A binder for FlgB, a flagellar basal body rod protein from Parvularculaceae, faces a mixed chemical problem. The site is built from helices on which nonpolar side chains lie among polar and charged ones, so a partner has to cover the former without stranding the latter away from water. The binder studied here is a helical minibinder of 75 residues.

Target sequence: MFTDLKILHTASLLARHSVQRHSLVAENIANADTPGYKAKDLEPFAEAFAKSERAQMDARASGFAQQAFHAQKIETGGIASPDGNTVSLEDQMTRSTASVRDHETALTVYSKALAMMRATLGNRG

Starting design: SNMLKMRAIVPLLILMDPEELEEVSEKIDEIIEKYKNGDSSKMLDEIFKLLEKYAKNNPEMQKVIENYKKRVAAQ

Folding the sequences together gives this model.
């Protein structure tokens, strides 16, 4: 029962990351004309997730409680305009498309996790 | 255990290239149907082997597989 929630929670992490990423894209676009504004994105999901998995393994070995998954905000880089703003609307559209694709991927992962759980728990056989 | 296998499989799906995941998703559905009243442990083993094939060129998936094998060896 609680194991089911943990597996499904893990399956939801990419969806949560993609939603946070989409919010940062929206914030970047809203600040495309703000002097000095630096465009932000999230740490790549694969890196943040792999770090969280290693930390969880280390915490179990040491007995410390594991922290929740967290992806850091990062600056995207890129060429600053004369006023110091680094927002590129073309780049933000690319990132927006990627975040939608990540969300669709997350729904697929969640669907397969649920299907495997049903097959494991609900089989008559 | 089946729970340990699912805990490894889900991160592998998360870390997979989205284009490959689309193909793999169809194959997972076929495996689930194949074991529809059968052995869930063998179903999960077959799914795990499928994912290992796609991990050969994916360092993050390789790390997850390595961690899983360490957990199995430590149990």
């Amino acid at each position: 029962m609680f194991t089911d929630l943990k597996i499904l929670h893990t399956a939801s992490l990419l969806a949560r990351h993609s939603v946070q990423r989409h919010s940062l894209v929206a914030e970047n676009i809203a600040n495309a004309d703000t002097p000095g504004y630096k465009a932000k994105d999230l740490e790549p999901f694969a890196e943040a997730f792999a770090k969280s998995e290693r930390a969880q393994m280390d915490a179990r070995a040491s007995g410390f409680a594991q922290q929740a998954f967290h992806a850091q905000k990062i600056e995207t880089g890129g060429i600053a305009s004369p006023d110091g703003n680094t927002v590129s609307l073309e780049d933000q559209m690319t990132r927006s498309t990627a975040s939608v694709r990540d969300h669709e991927t997350a729904l697929t992962v969640y669907s397969k996790a649920l299907a495997m759980m049903r097959a494991t728990l609900g089989n008559r056989g | 255990s089946n729970m340990l296998k699912m805990r490894a499989i889900v991160p592998l799906l998360i870390l997979m290239d989205p284009e490959e995941l689309e193909e793999v998703s169809e194959k997972i559905d076929e495996i689930i149907e194949k074991y529809k009243n059968g052995d869930s442990s063998k179903m999960l083993d077959e799914i795990f082997k499928l994912l290992e094939k796609y991990a050969k060129n994916n360092p993050e998936m390789q790390k997850v597989i390595e961690n899983y094998k360490k957990r199995v060896a430590a149990q």

All structures and changes in binding are computed, not measured, and come from a model's assessment of predicted interfaces. Each step edits the template, the best design so far, and is compared with it. Positions always refer to the binder, while residues named by letter and number, such as M116, belong to the target.

## Step 1: Position 40

With S to A at position 40, the design ranks about the same, and the template stands. This helix 3 serine only grazes A119, T120 and N123. Alanine rests against T120 and N123, but the closer fit brings no evident advantage.

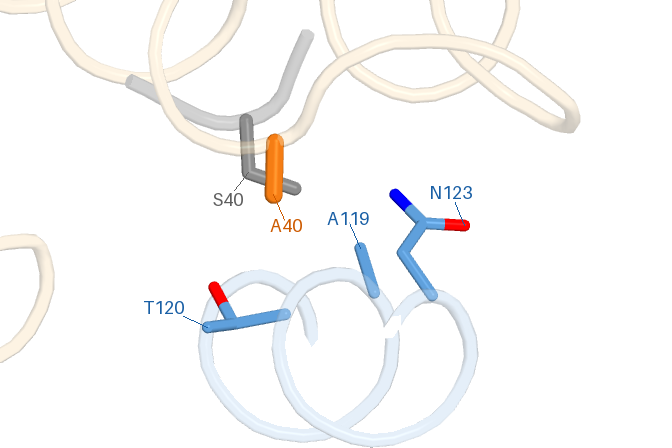
S to A at position 40, with the old side chain in gray, the new one in orange, and target residues A119, T120 and N123 in blue. Throughout, dashed lines are the polar contacts of just the one model drawn; some don't hold up in repeat predictions, and the text doesn't count them.

## Step 2: Position 70

K to E at position 70 leaves the ranking essentially unchanged and is not kept. Neither side chain makes a lasting contact from this spot on helix 4, so the reversed charge apparently has no partner here.

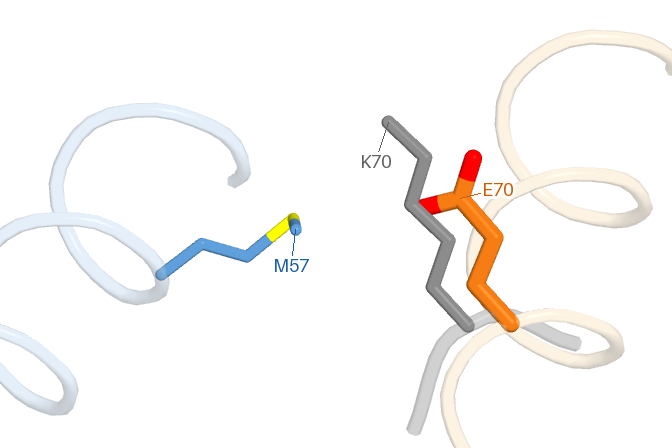
K to E at position 70, shown with target M57.

## Step 3: Positions 7, 60 and 63

Together, R to N at position 7, E to Y at position 60 and K to V at position 63 rank better and become the template. On helix 4, tyrosine covers A46, E47 and A50, where glutamate only brushed A46, and valine meets R54, where lysine had no stable partner. On helix 1, asparagine loosens the packing that arginine had with I7. Broader coverage by helix 4 plausibly helps, although no single edit can take the credit.

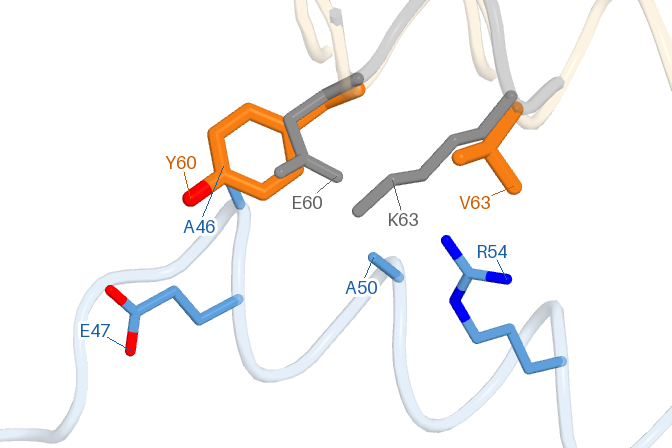
E to Y at position 60 and K to V at position 63, with target A46, E47, A50 and R54.

## Step 4: Position 10

V to L at position 10 ranks far worse and is discarded. Valine on helix 1 sits against T10 and A11, whereas leucine contacts I7 and A113 instead. The longer side chain probably cannot settle into the space that valine fills.

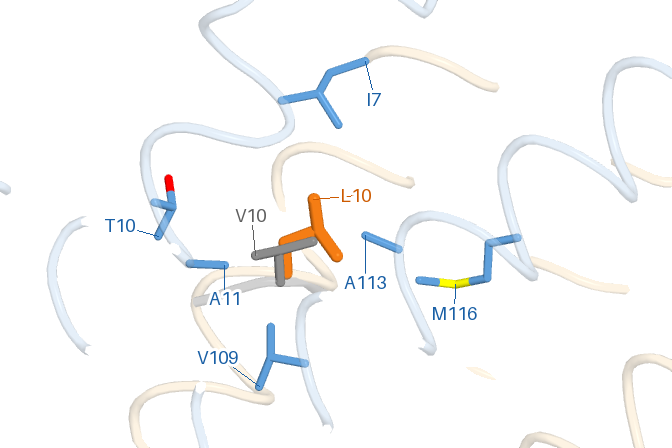
V to L at position 10, among target I7, T10, A11 and A113.

## Step 5: Position 32

The ranking holds level after I to M at position 32, so isoleucine stays. Methionine keeps this helix 2 contact with A115 and adds M116. Packing lost at positions 6, 14 and 44 may offset the addition.

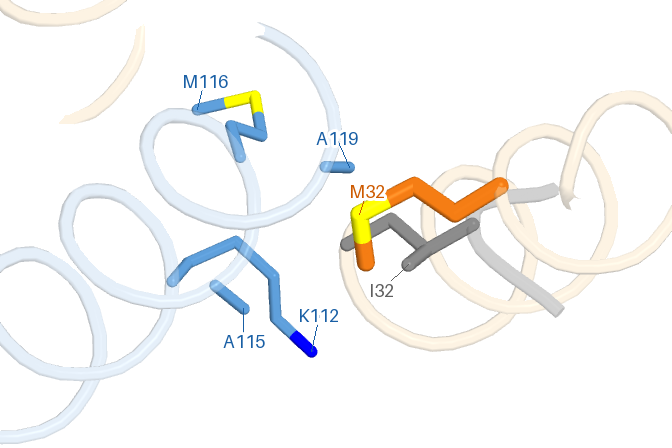
I to M at position 32, beside target A115 and M116.

## Step 6: Position 10

The design with V to N at position 10 ranks worse, and valine remains. Asparagine hydrogen bonds to the backbone of I7 and touches V109, but leaves T10 and A11, while methionine at position 6 loses M116, M117 and T120. The new bond seems poor compensation for placing an amide in largely nonpolar surroundings.

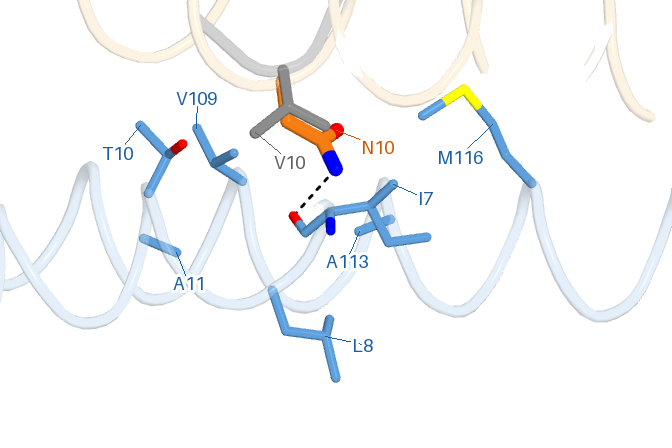
V to N at position 10, with target I7, T10, A11 and V109.

## Step 7: Positions 37, 60 and 64

Combining N to Q at position 37, Y to L at position 60 and V to A at position 64 ranks worse, and none is kept. Leucine holds A46 but gives up E47 and A50, and alanine loses valine's faint contact with E53. Position 37, in a loop, stays peripheral. Reduced coverage by helix 4 is a likely cause.

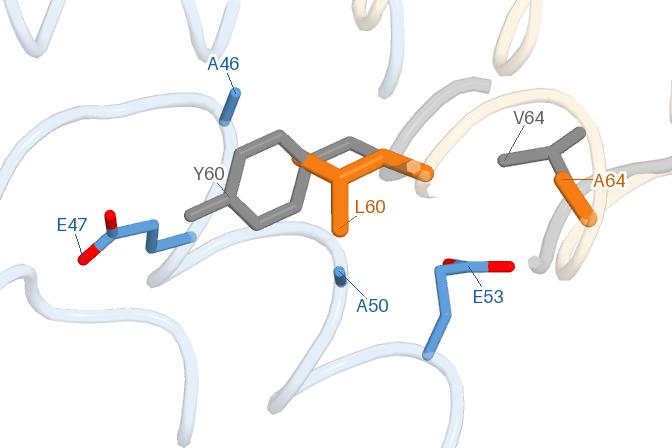
Y to L at position 60 and V to A at position 64, with target A46, E47, A50 and E53.

## Step 8: Positions 9, 40 and 60

I to L at position 9, S to K at position 40 and Y to R at position 60 jointly rank worse and are dropped. Leucine preserves the M116 contact, but lysine forfeits serine's hydrogen bond to the A119 backbone and its packing with T120. Arginine reaches only A46. Coverage at position 60 again shrinks, though its share of the loss is unresolved.

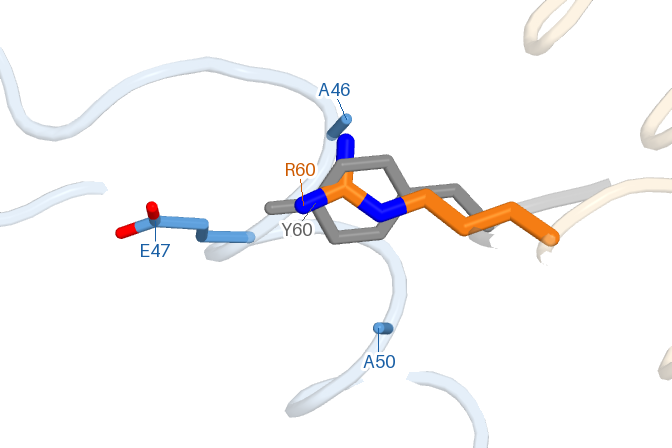
Y to R at position 60, opposite target A46, E47 and A50.

## Step 9: Position 70

K to E at position 70 ranks better this time and enters the template. Where lysine had no steady contact, glutamate forms a salt bridge with R60. Nearby, position 67 gains a hydrogen bond to R60, and positions 64 and 66 meet E53 and M57, respectively. The contrast with step 2 suggests that the step 3 edits bring helix 4 within reach of R60.

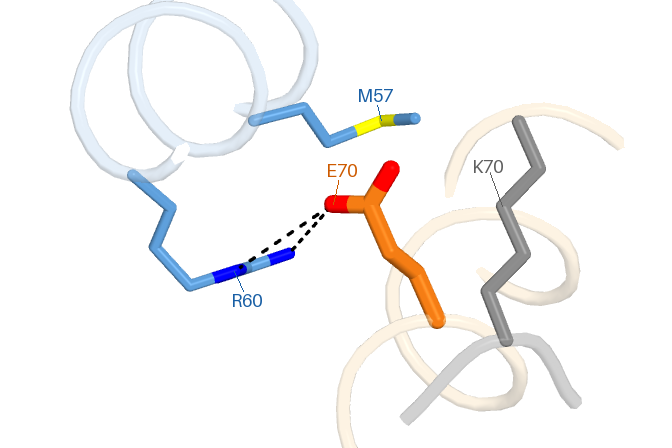
K to E at position 70, with target M57 and R60.

## Step 10: Positions 7, 10 and 66

A design carrying N to D at position 7, V to I at position 10 and E to Y at position 66 ranks worse and is set aside. Aspartate stays marginal, and tyrosine lies against M57 as glutamate did. Isoleucine keeps T10 and A11 but trades I7 for A113, while position 6 loses M117. Extra bulk at position 10 would fit step 4, but is not isolated here.

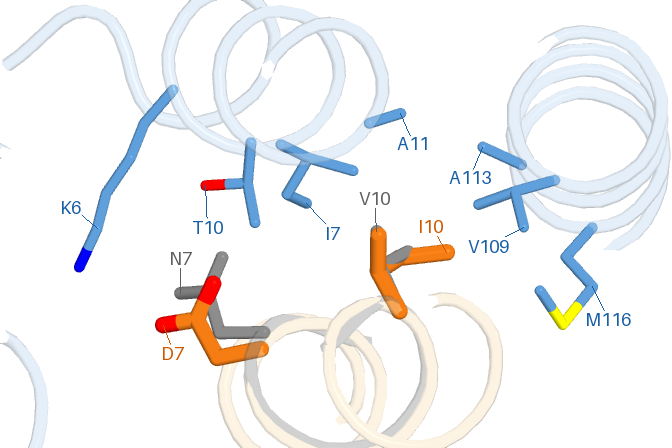
V to I at position 10 and N to D at position 7, with target K6, I7, T10, A11 and A113.

## Step 11: Position 14

After I to L at position 14, the design ranks better and becomes the template. Both isomers nestle against the target's T10, L14, F45 and V109, and position 64 now also meets F49. Moving the branch away from the backbone may improve the fit or favor helix 1, but the unchanged partners do not explain the gain.

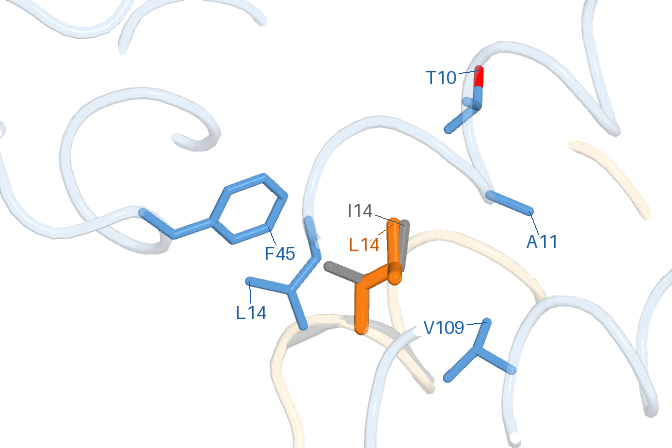
I to L at position 14, among target T10, L14, F45 and V109.

## Step 12: Positions 3, 19 and 36

M to Y at position 3, E to Y at position 19 and K to D at position 36 rank on a par with the template, which stands. The first tyrosine adds I7 to the T3 contact, and the second packs and hydrogen bonds with R101, which glutamate only skimmed. Aspartate has no steady partner, and positions 35 and 40 lose hydrogen bonds to N123, so gains and losses may cancel.

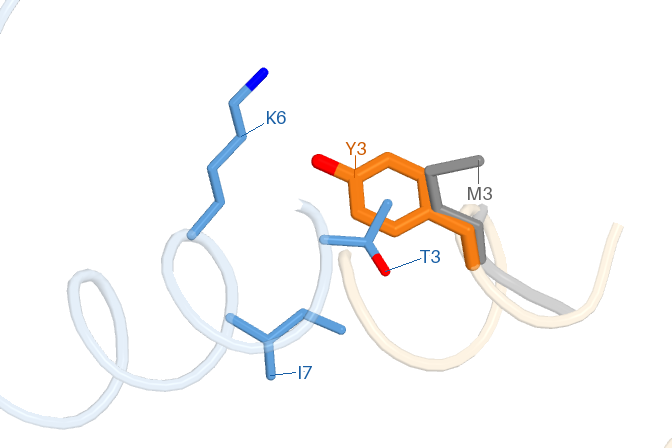
M to Y at position 3, near target T3, K6 and I7.

## Step 13: Position 71

R to Y at position 71 makes no appreciable difference and is not adopted. Tyrosine keeps arginine's packing with R60 and removes a positive charge near K6 and R60. That repulsion may be mild, or its relief offset by contacts lost at positions 10 and 38.

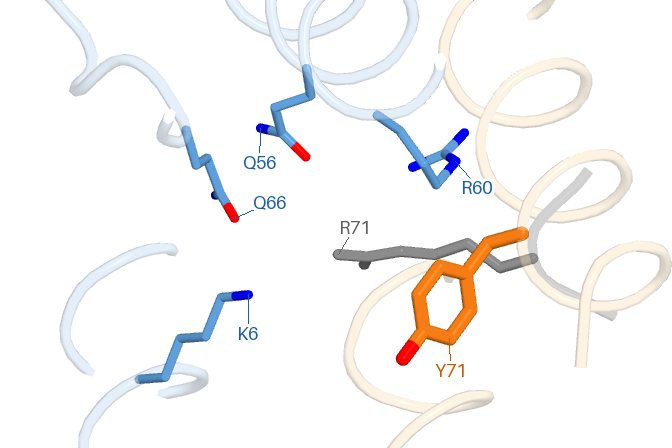
R to Y at position 71, with target K6 and R60.

## Step 14: Position 14

With L to K at position 14, the design ranks far worse, so leucine stays. Lysine loses T10 yet still lies against the target's L14, F45 and V109. The likely cost is burying a charge among nonpolar side chains that cannot replace the water around it.

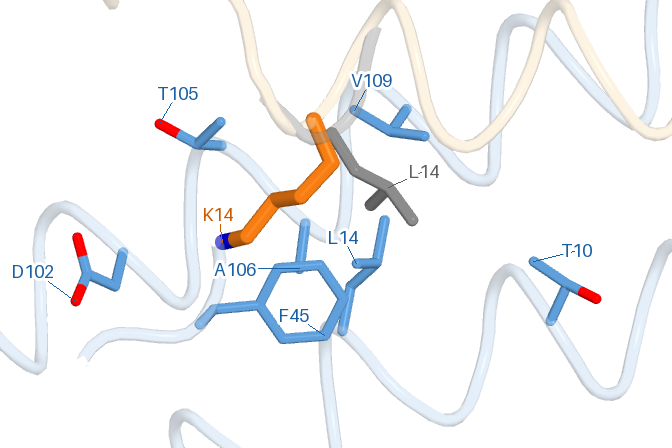
L to K at position 14, with target T10, L14, F45 and V109.

## Step 15: Positions 13, 29 and 66

The set of L to S at position 13, D to E at position 29 and E to N at position 66 ranks worse and is rejected. Serine still touches V109, though with less nonpolar surface to offer. Glutamate preserves the salt bridge to K112, and asparagine slips away from M57. Thinner packing is a reasonable explanation.

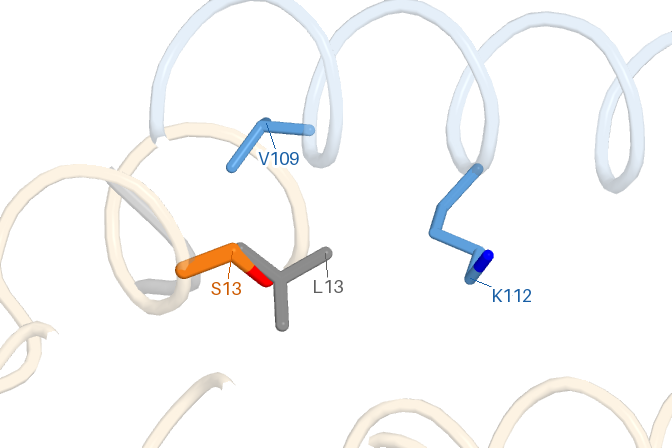
L to S at position 13, beside target V109 and K112.

## Step 16: Position 7

N to Y at position 7 ranks about level, and asparagine is retained. Tyrosine lies across T3, K6 and I7, where asparagine hardly reached the target, but position 10 loses A113 and position 40 loses its hydrogen bond to N123. More local contact need not improve the whole interface.

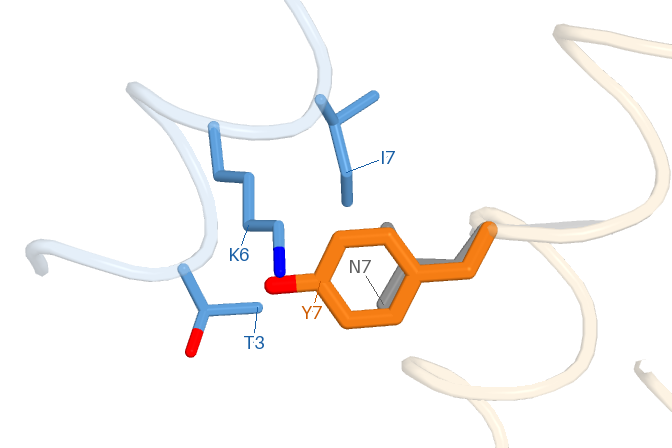
N to Y at position 7, with target T3, K6 and I7.

## Step 17: Positions 10, 13 and 28

Taken together, V to I at position 10, L to V at position 13 and I to D at position 28 rank far worse, and the template stands. Isoleucine adds I7 and M116, valine keeps V109, and aspartate moves closer to K112. Elsewhere, position 21 loses T108 and position 35 loses its bond to N123. Crowding at position 10 or a destabilized helix 2 could contribute, but the contacts cannot decide.

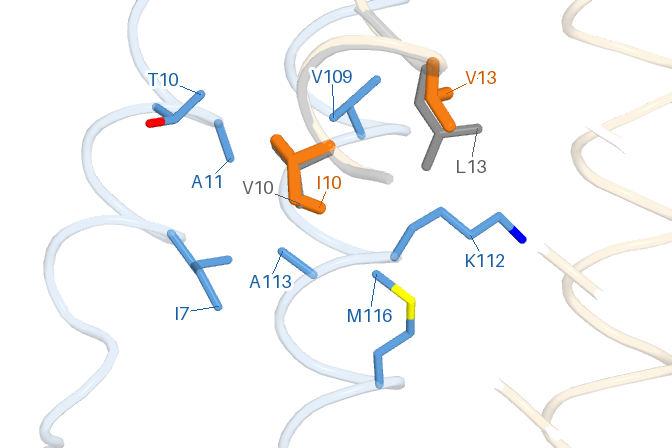
V to I at position 10 and L to V at position 13, with target I7, T10, A11, V109 and M116.

## Step 18: Position 9

I to A at position 9 leaves the ranking much as it was and is not carried forward. Alanine still meets M116, suggesting that isoleucine's bulk is dispensable here.

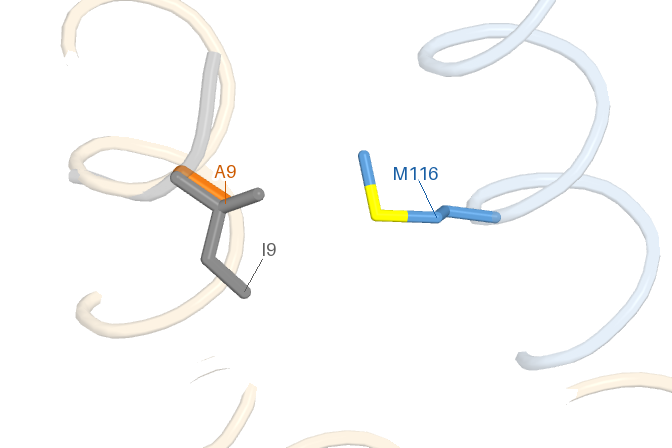
I to A at position 9, beside target M116.

## What the predictions favor

The best design is the template from step 11, which ranks far better than the start and has a confidently predicted interface. It carries R to N at position 7, I to L at position 14, E to Y at position 60, K to V at position 63 and K to E at position 70.

Final design: SNMLKMNAIVPLLLLMDPEELEEVSEKIDEIIEKYKNGDSSKMLDEIFKLLEKYAKNNPYMQVVIENYKERVAAQ

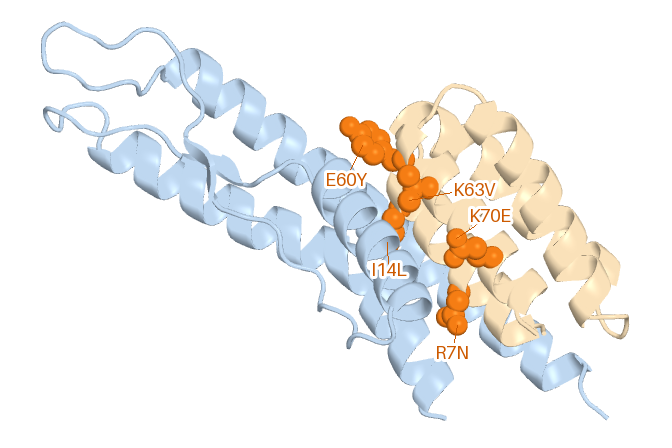
The final complex, with the target in pale blue, the binder in pale orange and side chains that differ from the start as orange spheres.

The predictions favor a closely fitted nonpolar face on helix 1, with compact valine at position 10 against T10 and A11, and leucine at position 14 against the target's L14, F45 and V109. On helix 4, they favor glutamate at position 70 paired with R60, in a design that also has tyrosine at position 60, valine at position 63 and asparagine at position 7. Helices 2 and 3 supply further packing and polar links to K112 and N123, whose separate worth is largely untested.

Predicted binding suffers from a larger or polar side chain at position 10 and from a positive charge at position 14. Replacing the tyrosine at position 60 or shrinking the leucine at position 13 also looks unfavorable, although that evidence comes only from combined edits.